# Nanobody variants against a FeoA-like domain protein

The target is the ferrous iron transporter FeoA-like domain-containing protein from Methanosarcinaceae.

Target sequence: MIAENSHLSLNPSLKTTTLSSMEPKKAGKISHLETKNTGILQKLIAMGILPGMPVTLLRRSPSYLFEVDQTRYAVDREIANHIYVSY

Starting nanobody, numbered sequentially like the target: QLQLVESGGGLVQAGGSLRLSCTASGFSFVMGWFRQGPGKEREFVASIIWEIGTTYYADSVKGRFTISRDNAKNTLYLQMNSLKSEDTAVYYCAASDTLKLGLEPDPSNYDYWGKGTRVTVSS

The predicted pose of the binder on its target:
């Protein structure tokens, strides 16, 4: 996926990635949660991590620290890989 | 390969009710109903996350349609009440082997599809 802007090509496109690959300090929105593990999904829902909510990744190490709607969370990479974000 | 077989379609007068069934040959994480009316694109109707029971509905059917499941029979239901002529469509059962909260309306996120059952609502 490439070049829009000058070009060509693209509507303003949202870049969708996992939280684990999100650029730190950029504002985004949770687009969806995706997993084959019902327990992970239930945990994310219980934490209030839901599609449509604003999200910012604060750092990637030693764990993924991020903020969703003014609440901060720290998770490992396994959990962060199930949260999809757009920005 | 998961197979999905719909039944329960038919002709019904506006204001009436129908119940659709979809029997699945195996396990899936998310199941749902889509429909395609004459001259229209396929559109989302409702879905359920199988183990959790969380349901989602298109705005056009909220309050009139109810999705439900019977785990013992691997069967998904769609109870359709207060039917309108706009509900005339072929109804498709769909399933996904991945839990995708937030993508329920997008048919490209469903891996398996039934052949459909026709519902005609007469005025």

All structures and binding effects described here are computed predictions, not experimental measurements.

## Gly102Glu

Gly102Glu, in the nanobody's CDR3 loop, is predicted to bind worse than the starting design, which is the current lead. Glutamate adds a negative charge and restricts the backbone more than glycine does. Either could matter, but neither sequence has a reliable modelled pose, so no particular contact can be blamed.

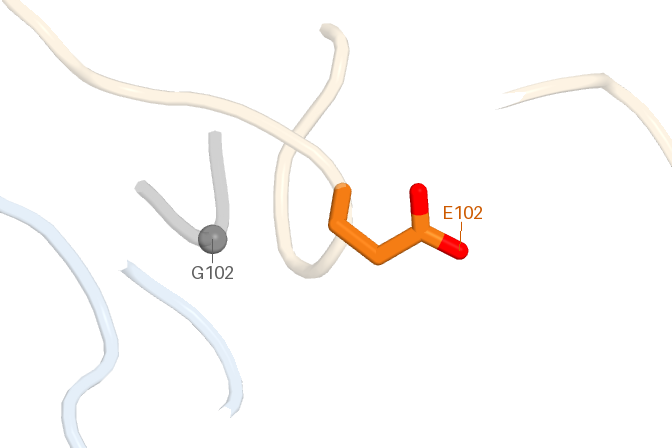
Gly102Glu, with the old binder overlaid on the new pose, the old side chain gray and the new one orange; target residues, otherwise blue, are too distant to be drawn. Each close-up shows one of several predicted models, with close polar atoms joined by dashes; a bond that most other predictions lack is treated as absent in the text.

## Lys100Ile

Predicted affinity decreases with Lys100Ile. This CDR3 replacement trades a long, positively charged side chain for a branched hydrophobic one. Losing charge or reach may be the cost, although the nanobody's placement is uncertain both before and after.

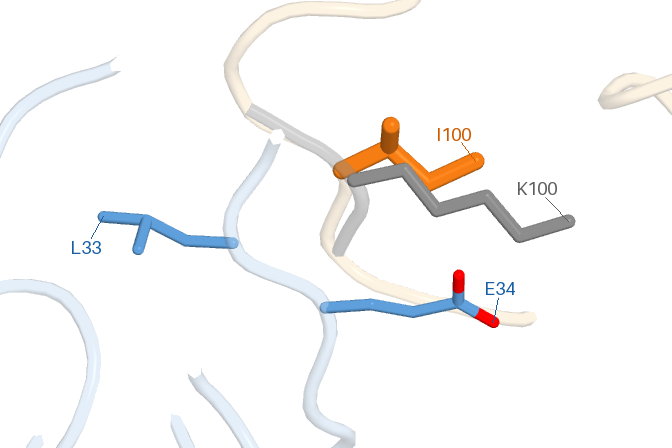
Lys100Ile with target residues Leu33 and Glu34.

## Leu101Val

Leu101Val, at the next CDR3 position, is predicted to be damaging. Valine is still hydrophobic, but it is shorter and branches closer to the backbone. That suggests side-chain shape matters here, though there is no dependable pose for either design to confirm it.

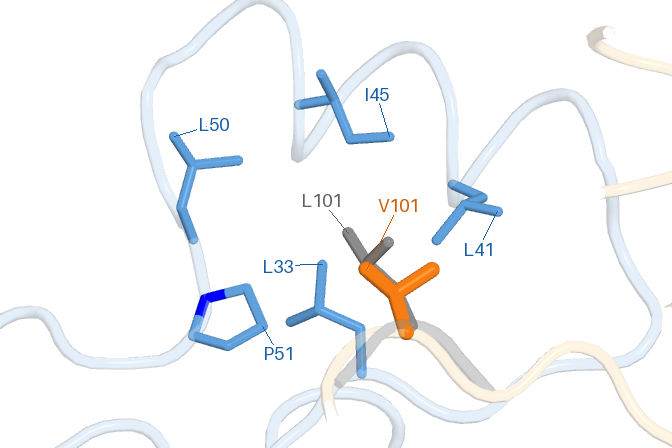
Leu101Val with target residues Leu33, Leu41, Ile45, Leu50 and Pro51.

## Gly102Pro

The Gly102Pro variant is predicted to bind worse than the current lead, and its binding mode stays unresolved. Proline and glutamate have little in common beyond being larger and less conformationally free than glycine. A reasonable inference is that the loop needs a small or flexible residue at this point.

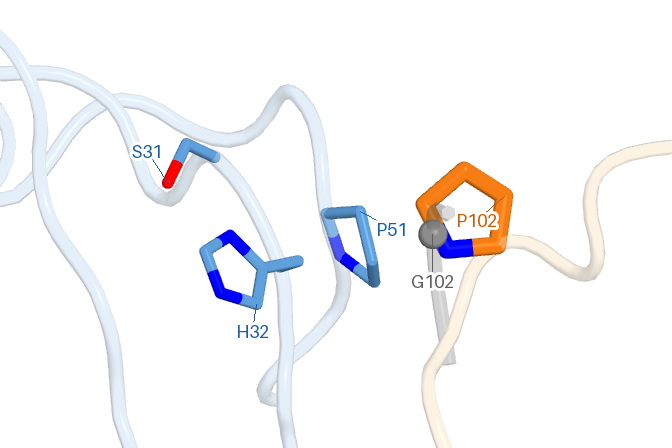
Gly102Pro with target residues Ser31, His32 and Pro51.

## Phe29Asp

In CDR1, Phe29Asp is predicted to be tolerated, with essentially no change in binding. The current lead cannot be placed reliably, while in the variant Asp29 only grazes target Thr38. The aromatic ring seems dispensable in this background, but aspartate offers no advantage and is not kept.

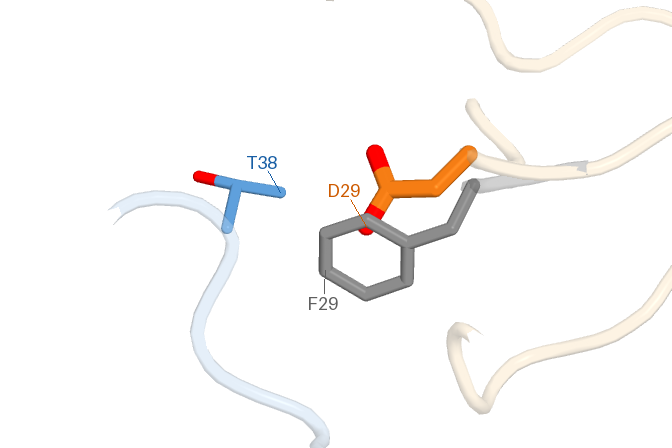
Phe29Asp with target Thr38, the old binder overlaid on the new pose.

## Leu103Phe

With Leu103Phe in CDR3, predicted affinity decreases. Both side chains are hydrophobic, so the larger, flatter ring may be a poorer fit than leucine. Neither model is certain enough to show where such a mismatch would lie.

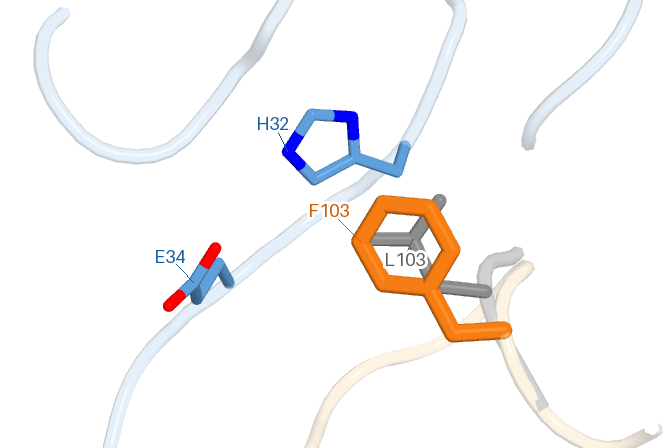
Leu103Phe with target residues His32 and Glu34.

## Thr98Glu

Thr98Glu is predicted to be damaging. A compact, neutral residue early in CDR3 becomes longer and negatively charged. With no trustworthy pose on either side of the replacement, the effects of size and charge cannot be separated.

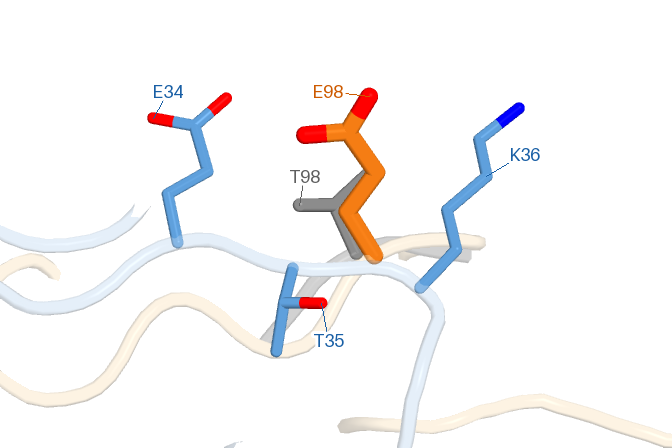
Thr98Glu with target residues Glu34, Thr35 and Lys36, the old binder overlaid on the new pose.

## Asp97Gln

Asp97Gln leaves predicted affinity about where it was. The contacts of Asp97 are undefined in the current lead, and the neutral Gln97 merely brushes target Lys36. The negative charge at this CDR3 position appears to matter little, and the starting design remains the current lead.

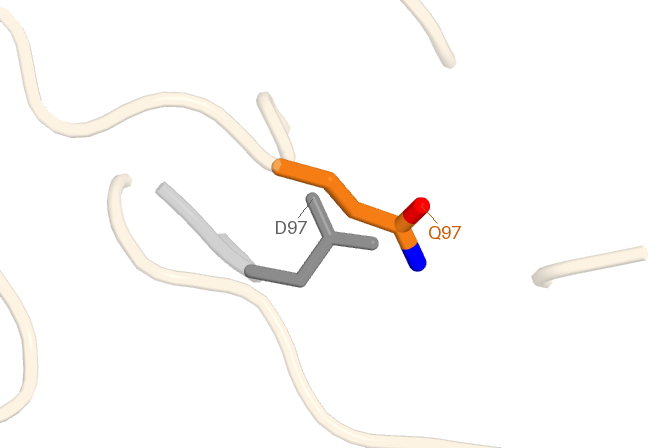
Asp97Gln, with no target residue near enough to be drawn.

## Thr98Arg

The nanobody is predicted to bind worse with Thr98Arg, and its position on the target remains uncertain. Since long side chains of either charge are unfavorable here, a simple charge preference is unlikely. Threonine's compact, branched shape is a more plausible requirement.

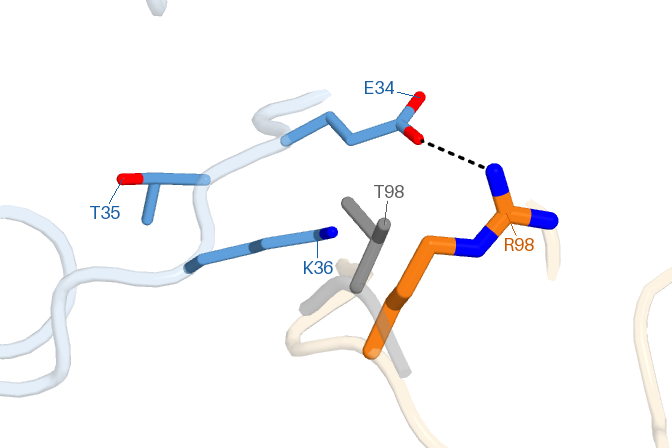
Thr98Arg with target residues Glu34, Thr35 and Lys36.

## Lys100Asn

Predicted affinity decreases for Lys100Asn, again without a pose firm enough to interpret. Asparagine is polar where isoleucine is hydrophobic, yet both are shorter than lysine and uncharged. Together they suggest that position 100 benefits from length, positive charge or both.

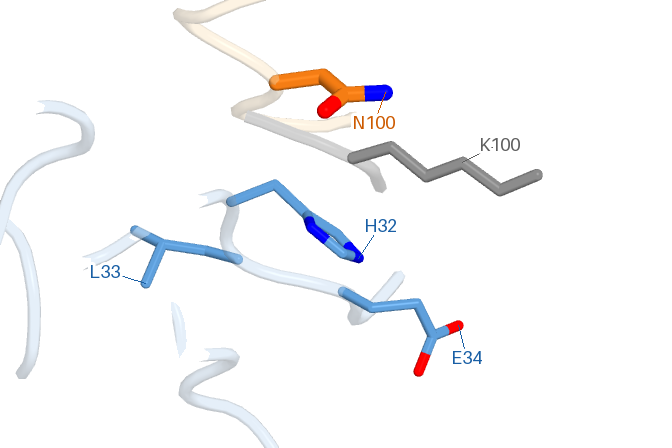
Lys100Asn with target residues His32, Leu33 and Glu34.

## Leu101Lys

Leu101Lys is predicted to be damaging. It puts a flexible, charged side chain in place of a hydrophobic one, and neither design yields reliable contacts. Read alongside the valine variant, it implies that both leucine's shape and its nonpolar character are useful.

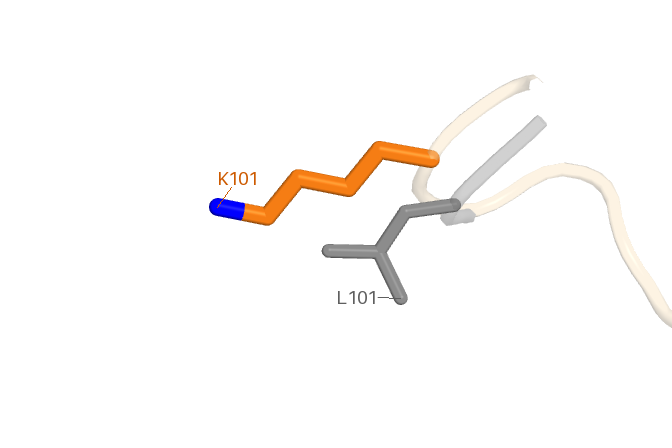
Leu101Lys, with the old binder overlaid on the new pose and no target residue near enough to be drawn.

## Phe29Trp

The Phe29Trp variant is predicted to bind worse than the current lead. The binding mode is unsettled with either ring, so contacts do not explain the result. Given that the small aspartate is tolerated, tryptophan's rigid bulk may be hard to accommodate in CDR1.

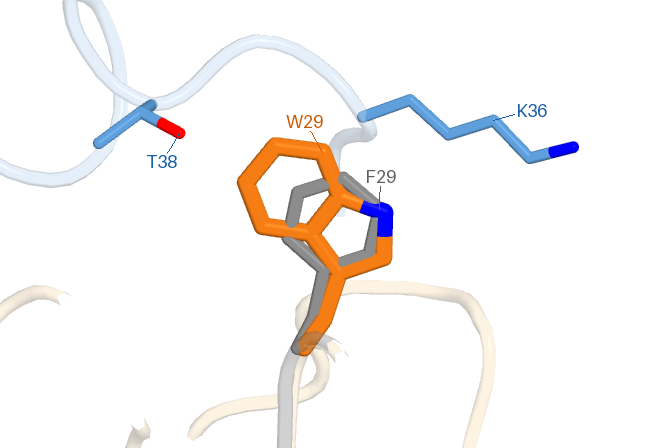
Phe29Trp with target residues Lys36 and Thr38, the old binder overlaid on the new pose.

## Lys100Arg

Predicted affinity increases sharply with Lys100Arg. With lysine, the nanobody has no well-defined place on the target. In the variant, Arg100 lies against Glu34, on a target strand, and forms a salt bridge with it.

Both residues are positive, so charge alone cannot account for the gain. Arginine reaches a little farther, and its flat guanidinium group is well suited to pairing with a carboxylate. That geometry probably anchors CDR3, which also fits the poor results for isoleucine and asparagine, since neither can form a salt bridge. This variant becomes the current lead.

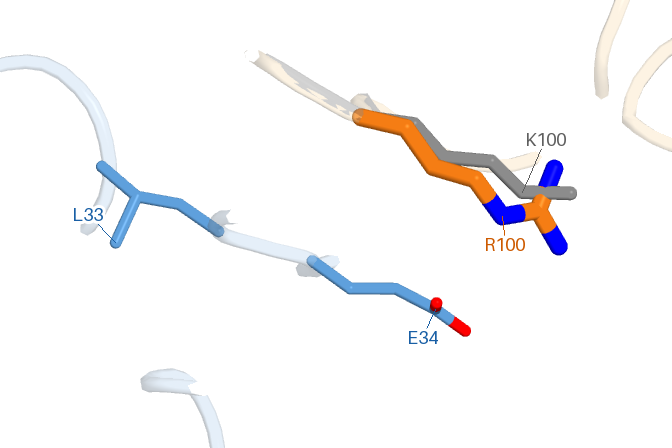
Lys100Arg with target residues Leu33 and Glu34.

## Phe29Lys

Added to the Arg100 design, Phe29Lys is predicted to be advantageous. In the current lead, Phe29 rests against Lys36 in a target loop. Lys29 instead donates a hydrogen bond to the backbone of that residue.

Placing one lysine near another may look unfavorable, but a backbone carbonyl can accept a hydrogen bond whatever the charge on its side chain. A long, flexible donor seems to suit this spot. Aspartate lacks such a donor and tryptophan is much more rigid, although both were tested without Arg100, so the comparison is loose. The current lead is now Phe29Lys/Lys100Arg.

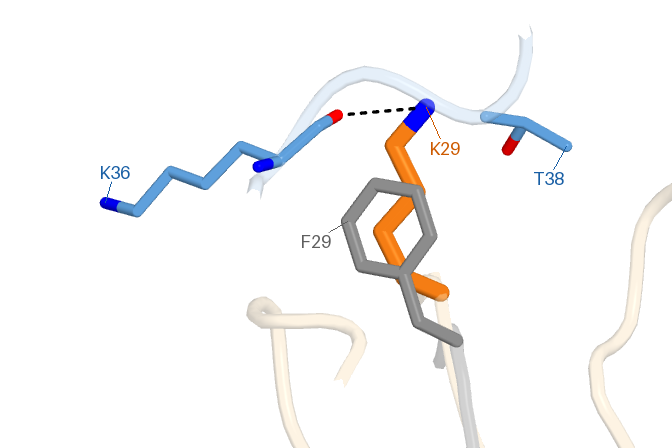
Phe29Lys with target residues Lys36 and Thr38.

## Asp106Phe

Farther along CDR3, Asp106Phe is predicted to bind better than the current lead. Asp106 makes no consistent contact with the target, whereas Phe106 sits against target Asn11 and Pro12, where a loop runs into a helix. Nanobody Ser108 also gains a hydrogen bond to target Asn11.

Aromatic rings often pack well against proline, and this contact may settle the neighboring stretch of CDR3 so that Ser108 can reach its partner. The gain could come from the packing, the hydrogen bond or both. Phe106 is carried forward with Lys29 and Arg100.

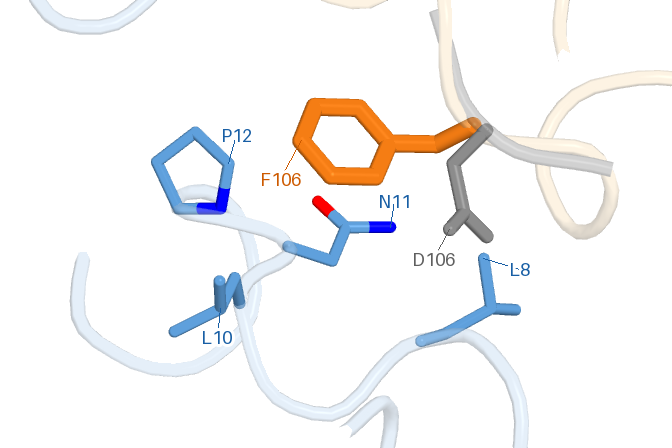
Asp106Phe with target residues Leu8, Leu10, Asn11 and Pro12, the old binder overlaid on the new pose.

## Leu103Asn

Predicted affinity decreases steeply with Leu103Asn. In the current lead, Leu103 spans target Pro12 and His32, linking a helix and a strand. The polar Asn103 keeps only the His32 contact.

The losses extend beyond the replaced residue. Nanobody Ile52 in CDR2 no longer packs against target Thr38 and Gln42, and nanobody Thr98 loses its packing with target Lys36. Leu103 therefore seems to help hold the whole nanobody in position. Since phenylalanine is also unfavorable in the starting background, leucine's shape probably matters as well as its hydrophobicity. Leu103 is retained.

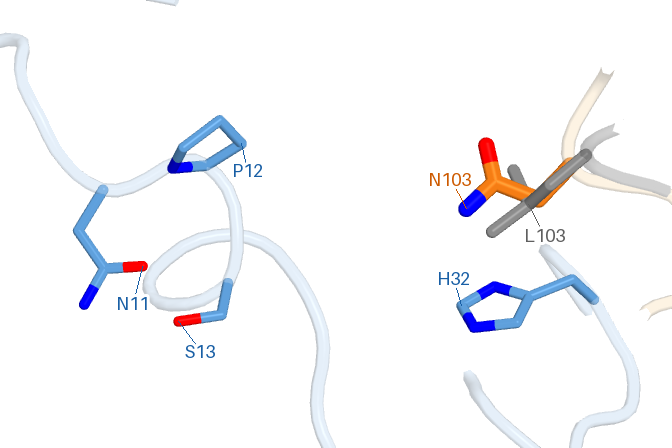
Leu103Asn with target residues Asn11, Pro12, Ser13 and His32.

## Phe29Lys/Lys100Arg/Asp106Phe

The best design in the series is Phe29Lys/Lys100Arg/Asp106Phe. It is predicted to bind far better than the starting nanobody, and its interface is modelled with confidence.

Final sequence: QLQLVESGGGLVQAGGSLRLSCTASGFSKVMGWFRQGPGKEREFVASIIWEIGTTYYADSVKGRFTISRDNAKNTLYLQMNSLKSEDTAVYYCAASDTLRLGLEPFPSNYDYWGKGTRVTVSS

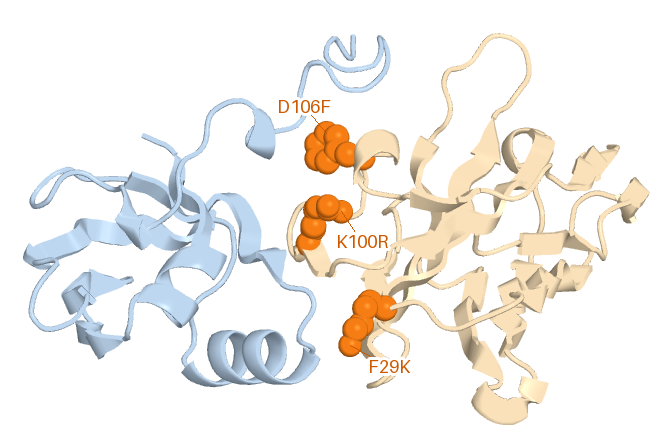
The final complex, with the target pale blue, the nanobody pale orange and the Phe29Lys/Lys100Arg/Asp106Phe side chains as orange spheres.

## What this target wants from a binder

The predictions favor a CDR3 that runs alongside the target strand from His32 to Thr35. Nanobody Leu99 and Leu101 form backbone-to-backbone hydrogen bonds with target Thr35 and Leu33, respectively. Between them, position 100 is best filled by arginine, which pairs with target Glu34.

Leucines supply much of the surrounding packing. Nanobody Leu99 meets target Thr35, Thr38 and Leu41. Nanobody Leu101 covers a hydrophobic patch formed by target Leu33, Leu41, Ile45 and Pro51, which plausibly explains why the shorter valine and the charged lysine both fare worse. Nanobody Leu103 bridges target Pro12 and His32.

Around this core, the models favor a compact threonine at 98 against target Glu34 and Lys36, glycine at 102, a lysine at 29 reaching the target Lys36 backbone, and a phenylalanine at 106 on target Asn11 and Pro12, supported by nanobody Ser108. In CDR2, Glu51 hydrogen-bonds to target Thr38 and Ile52 lies against the same helix, while framework Glu41 touches target His7. Positions 41, 51, 52, 99 and 108 are not varied, so their roles rest on the modelled structure alone.

The predictions argue against shorter, uncharged residues at 100, long charged ones at 98 and tryptophan at 29. They also discourage giving up Gly102, or exchanging the leucines at 101 and 103 for polar or differently shaped side chains. Most of those comparisons come from designs with uncertain poses, so their structural explanations remain inferences.